How does a small protein grip a beta sheet whose edge offers backbone hydrogen bonds, but whose face mixes nonpolar side chains with polar and charged ones? That is the problem at this site on the sigma 54 modulation protein / S30EA ribosomal protein from Planctomycetota.

Target sequence: MQVQIACRHGSLRPDVQEAVVRKAEKLLTYFERVTAINLAFDLAADLVKCEILVDAEHKHNFVAHGEGPDGQTSFDQALHRMEQQVKRYKEKVQDHRRDRPLGQLAGEAEPSD

Starting minibinder, 63 residues: SNVRVVSPEEFFDNLLAQLAEAARAGDREGAREYGESARRFASMFGLRDKERILEEFLRRLGR

Co-folded model of the target and the binder:
Amino acid sequence: MQVQIACRHGSLRPDVQEAVVRKAEKLLTYFERVTAINLAFDLAADLVKCEILVDAEHKHNFVAHGEGPDGQTSFDQALHRMEQQVKRYKEKVQDHRRDRPLGQLAGEAEPSD
Amino acid sequence: SNVRVVSPEEFFDNLLAQLAEAARAGDREGAREYGESARRFASMFGLRDKERILEEFLRRLGR
């Protein structure tokens, strides 16, 4: 697993960088396979923005955004939003497999989806 | 953990390489989603030329 960090208009302090990386590793508890975590920060003076891109599998990338007065705050908001997306994804994949009756499976195979 | 701090341009170039690998592997949905994310990164970093490249790539990939 690889973590890339890029900043515009500044850089993260080393202690902040370590904190965001440690928190981003919590995403591993939600994903079975994570190949990359990409963190982008815009460290503007009045509003800091963060974007998190998780490259979990070839099928799915997850992206979330956050903002706040500093790097830690913007990251924490983005991380919270990411966790919401991941939970919905996992529930959809698991429940969809178990709830499909065989007869309806044939009907769904013919609709244009 | 394997952490790399890179410039905005290097960050974007690494994203383009990953995008190209997904497209070459035939993972069309992954390439599209990754490309949309890369476009947003280019916008965030103020990289207008790269943003336009991504828009063209996404259009070519399958709209």

All structures and binding effects here are computed, not measured, and may be mistaken.

At the start, binder residues N2, R4 and V6 pair through their backbone with target V3 and I5. From the binder's first helix, F11 lies against target Q4, A6, N38 and L39, while its second helix lays Y34, R40, F41, M44 and F45 across the sheet. Each round mutates the parent, meaning the best design so far.

Round 1 tries E33Q, and the ranking hardly moves. The glutamate only grazes target K59 and N61, and the glutamine is equally peripheral beside H60 and N61, so the charge seems to matter little.

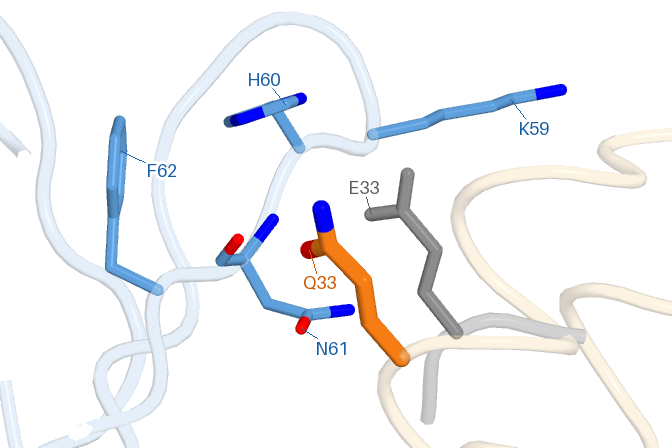
E33Q near target K59, H60 and N61, with the old side chain gray, the new one orange and target residues blue. Only one of the repeated predictions is pictured each time, with dashes for its possible hydrogen bonds; the text counts only contacts that most of the models share.

In round 2, V6K ranks far worse. The backbone hydrogen bond to target I5 survives, but the lysine now lies against target Q4, and binder N14 loses its packing there. A long, charged side chain may crowd this corner.

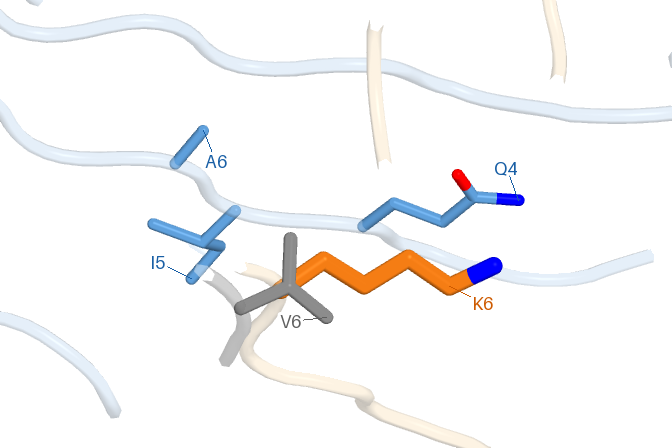
V6K beside target Q4, I5 and A6.

Round 3 combines M44R and F45I, and predicted affinity decreases sharply. Binder M44 spans target A40, F41, D42 and K49, with a backbone hydrogen bond to R8. Arginine trades all that for a salt bridge to target E51, while residue 45 leaves target A6 and A40 for R8. The whole binder shifts, suggesting that the ion pair cannot replace the lost packing.

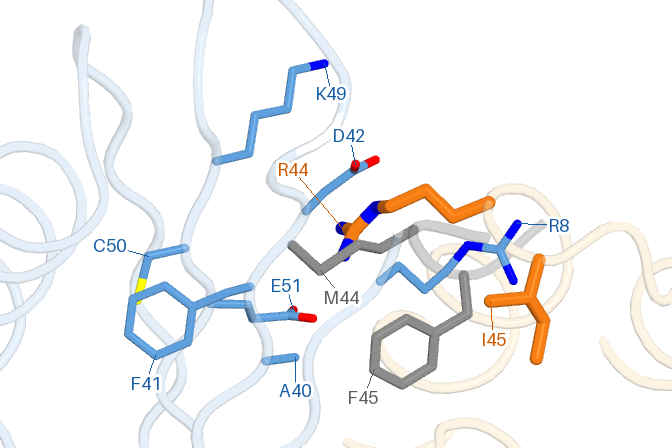
M44R and F45I with target R8, A40, D42, K49 and E51.

F45I alone, in round 4, ranks worse, though less severely than the pair, so M44R probably adds harm of its own. Isoleucine again meets target R8 instead of A6 and A40, and binder F41 loses target E51 and L53. A broad ring likely covers the flat alanine patch better.

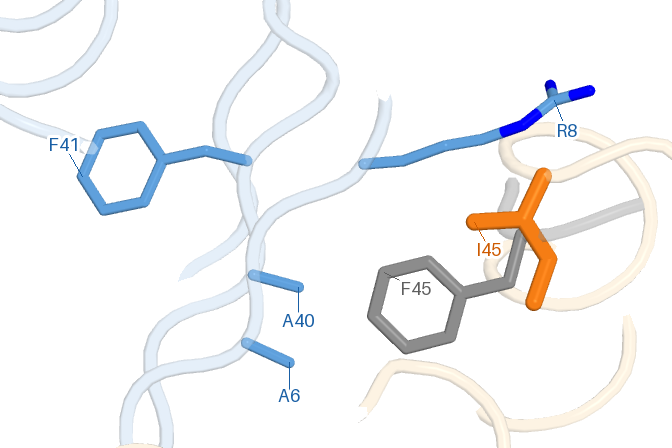
F45I near target A6, R8 and A40.

Round 5, S37A, leaves predicted affinity about level. This second-helix serine only skims target L53 and V63. Alanine settles against L53, but to no evident benefit, and the parent stays.

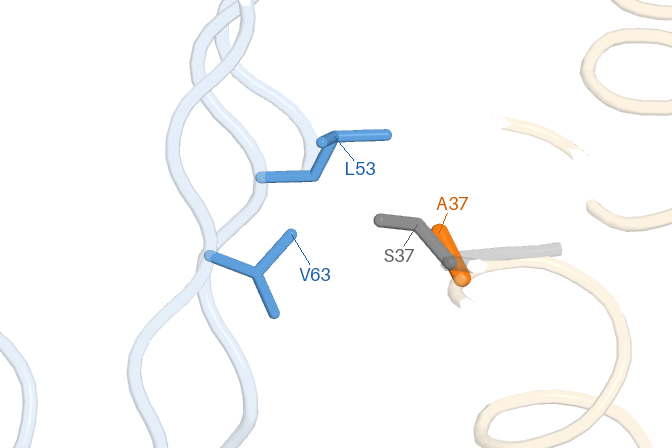
S37A beside target L53 and V63.

With E33A in round 6, the design ranks about the same. Alanine keeps just a glancing contact with target N61, further evidence that this parent gets little from the glutamate.

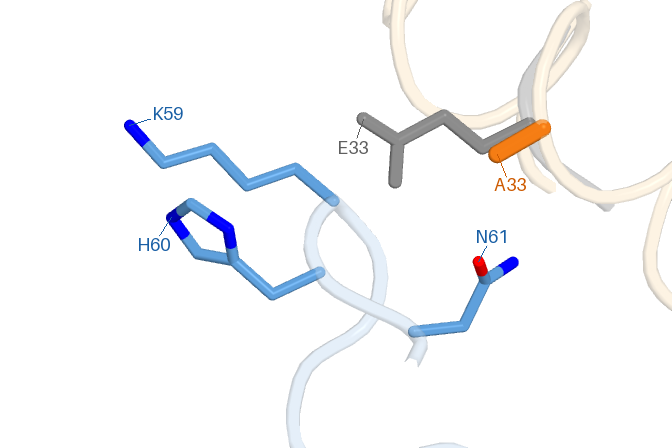
E33A near target K59, H60 and N61.

Round 7 pairs V3L with M44Y and is strongly disfavored by the calculation. On the binder strand, leucine keeps target V3 and V21 and adds I5. Tyrosine keeps target A40 and D42 but loses F41, K49 and the hydrogen bond to R8. Those losses make M44Y the likelier cause, although neither mutation is tested alone.

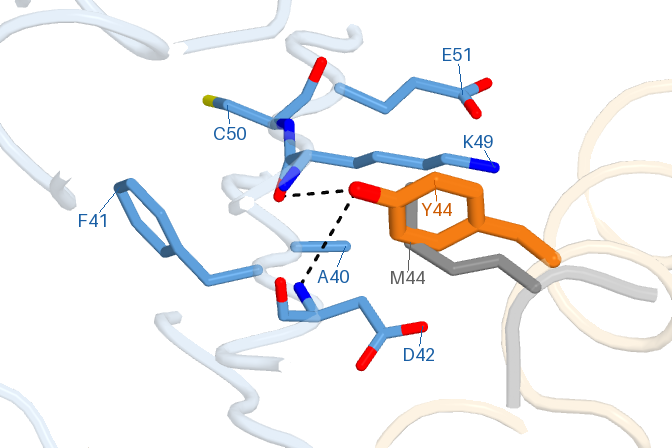
M44Y among target A40, F41, D42 and K49.

In round 8, F11Q ranks lower. Glutamine retains target A6 and hydrogen-bonds to the backbone of L39, but gives up the ring's packing against Q4, N38 and L39. The polar bond apparently does not repay the lost coverage.

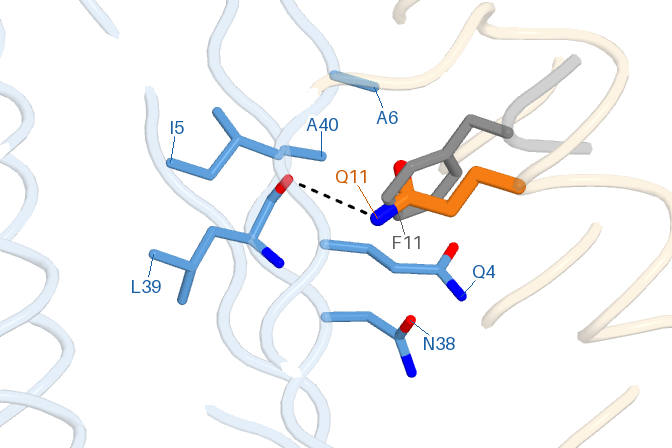
F11Q against target Q4, A6, N38 and L39.

Round 9 takes N2T together with F11Q and also ranks lower. Threonine preserves the backbone pairing with target V3, while glutamine reaches only target A6 and N38, and binder R40 loses its salt bridge to target E51. F11Q could account for the drop, given the previous round.

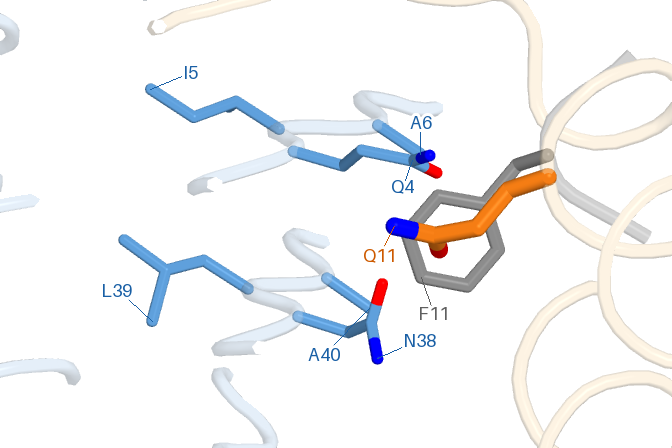
F11Q in the double mutant, with target Q4, A6, N38 and L39.

M44W, in round 10, is less likely to bind, by the model. Of methionine's target partners, tryptophan keeps only K49. Taken with the arginine and tyrosine variants, this suggests a spot suited to a slim, flexible, uncharged side chain.

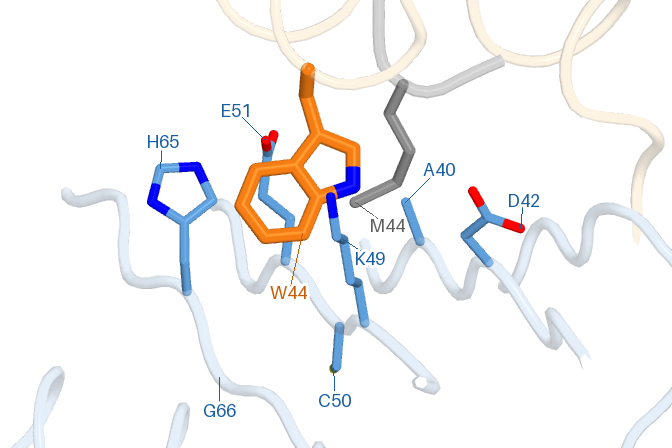
M44W near target A40, D42, K49 and E51.

Round 11 introduces A22I, which ranks better and becomes the parent. Neither side chain at this first-helix position holds a lasting target contact, but binder L15 now reaches target N38, and binder M44 reaches target E51. The larger nonpolar residue may act indirectly by adjusting how the helices sit.

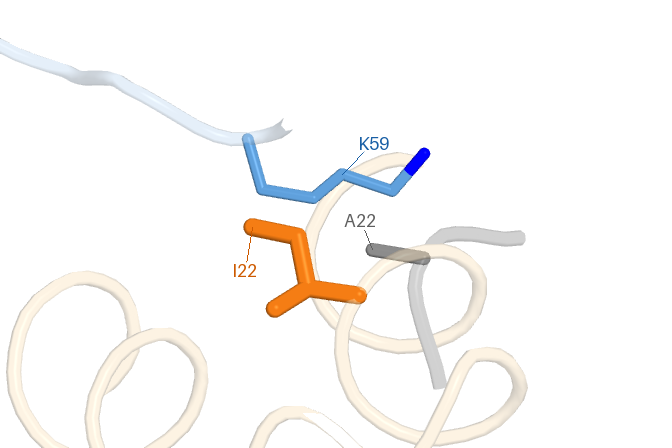
A22I with target K59.

Predicted affinity increases with S43P in round 12, and the mutation is kept. Serine makes no persistent target contact, and proline merely brushes target R8. Elsewhere, binder V3 gains packing with target V3, and binder R40 with target V63. Proline restricts the backbone and might reshape the helix just ahead of binder M44 and F45, but the contacts do not establish that.

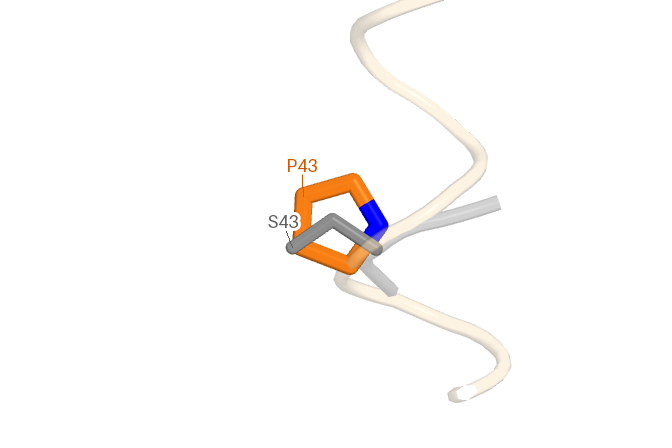
S43P, with no target residue near enough to draw.

Round 13 tests R4L, with no real change in rank. Leucine adds contact with target Q2, while binder V3 slips away from target V3. The backbone bonds to target V3 and I5 persist and are probably this position's main contribution. The parent keeps arginine.

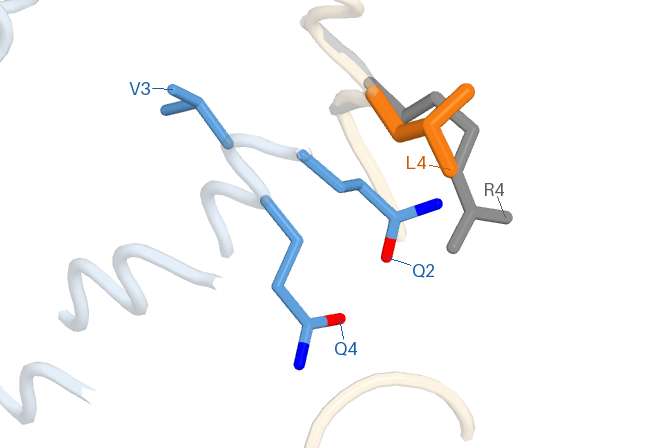
R4L alongside target Q2, V3 and Q4.

In round 14, F41V plus G62A is favored by the calculation, and both carry forward. Valine keeps target A40 and E51 but releases L53, and binder Q18 gains packing with target D55 and a hydrogen bond to N61. Position 62, in the third helix, stays off the interface. The smaller valine may let the helices reseat, but the credit cannot be divided between the mutations.

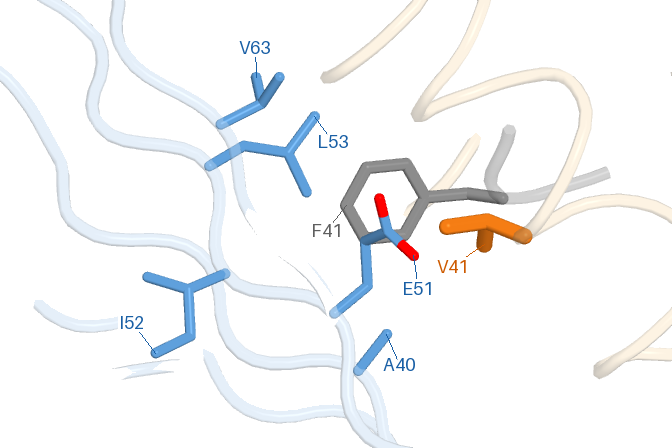
F41V facing target A40, E51 and L53.

Round 15, R40T, ranks worse. Arginine forms a salt bridge with target E51 and a hydrogen bond with H65, lying against both. Threonine manages only a hydrogen bond to E51, and binder Q18 loses its new contacts. Both reach and positive charge seem useful here.

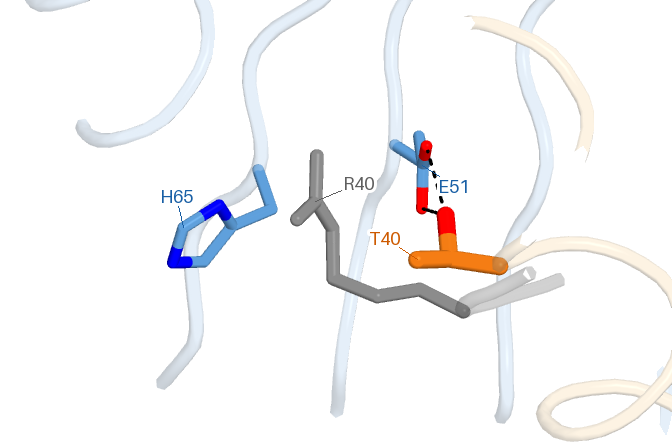
R40T with target E51 and H65.

The calculation is indifferent to G26K in round 16. Neither residue in this binder loop engages the target steadily, and a new contact between binder F11 and target L53 brings no clear gain, so glycine stays.

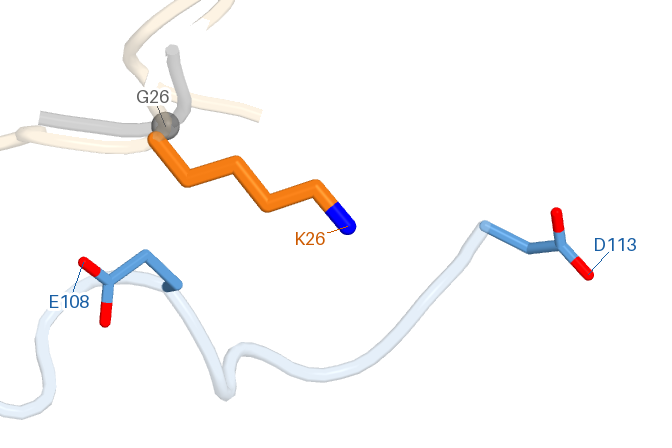
G26K with target E108 and D113.

Round 17 combines N14R and A25S and roughly ties with the parent, so neither is kept. In the first helix, arginine replaces asparagine's hydrogen bond to target Q4 with packing, perhaps an even trade. Residue 25 has no stable target partner either way.

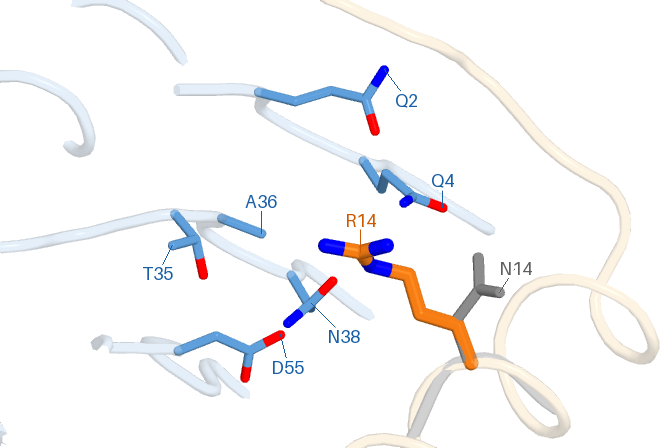
N14R near target Q2, Q4 and N38.

V41L, in round 18, is much less likely to bind, by the model. Leucine keeps target E51 but loses A40, and along the same helix binder E33, Y34 and S37 lose contacts with target H60, V63 and E51, respectively. Size alone is a poor explanation, since earlier parents accommodate phenylalanine. Leucine's particular branching may fit badly.

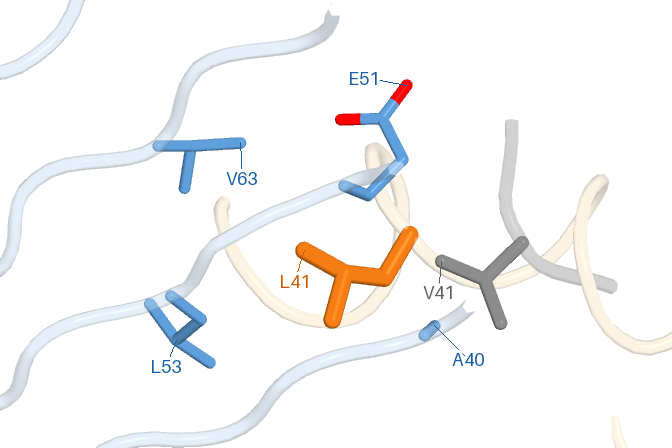
V41L facing target A40, E51, L53 and V63.

Round 19 applies S37A to the current parent, and predicted affinity is essentially unchanged. Serine here hydrogen-bonds to target E51 and nestles against E51, L53 and V63. Alanine keeps that packing, so the hydroxyl looks dispensable, though the parent retains it.

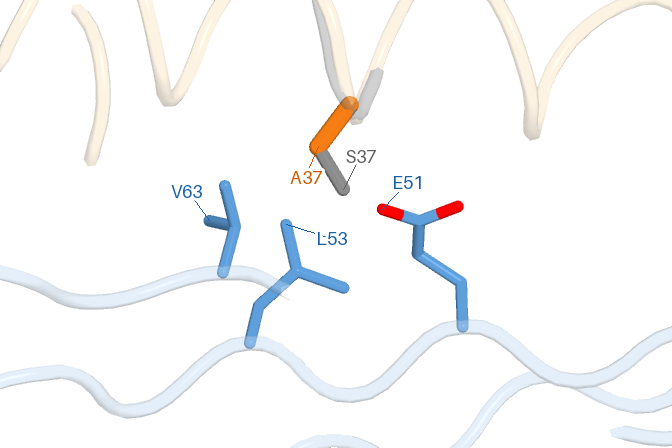
S37A among target E51, L53 and V63.

The best design overall is that of round 14, carrying A22I, F41V, S43P and G62A. It ranks far higher than the start, and its interface is predicted with confidence.

Final sequence: SNVRVVSPEEFFDNLLAQLAEIARAGDREGAREYGESARRVAPMFGLRDKERILEEFLRRLAR

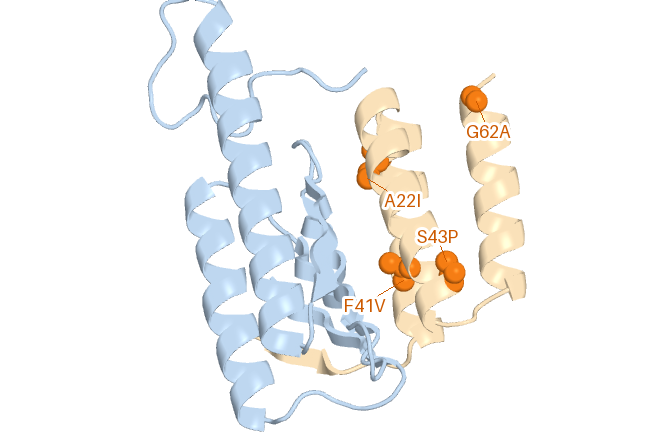
The final complex, with the target pale blue, the binder pale orange and side chains that differ from the start as orange spheres.

For this target, the predictions favor a binder that pairs a strand with the sheet's edge and covers its face with helices. Binder positions 2, 4 and 6 supply backbone hydrogen bonds to target V3 and I5. Position 4 accepts arginine or leucine, while position 6 prefers valine to lysine. On the face, the preferred binder residues are phenylalanines at 11 and 45 over target A6 and A40, a flexible methionine at 44, and a long, positive arginine at 40 reaching target E51 and H65.

The calculation also favors isoleucine at binder position 22, which touches target N61 in the final model, proline at 43, and a compact valine at 41, introduced together with G62A. Binder positions 26, 33 and 37 tolerate the substitutions tried. The changes to avoid, by these predictions, are glutamine at 11, isoleucine at 45, aromatic bulk or arginine at 44, a short threonine at 40, leucine at 41 and lysine at 6.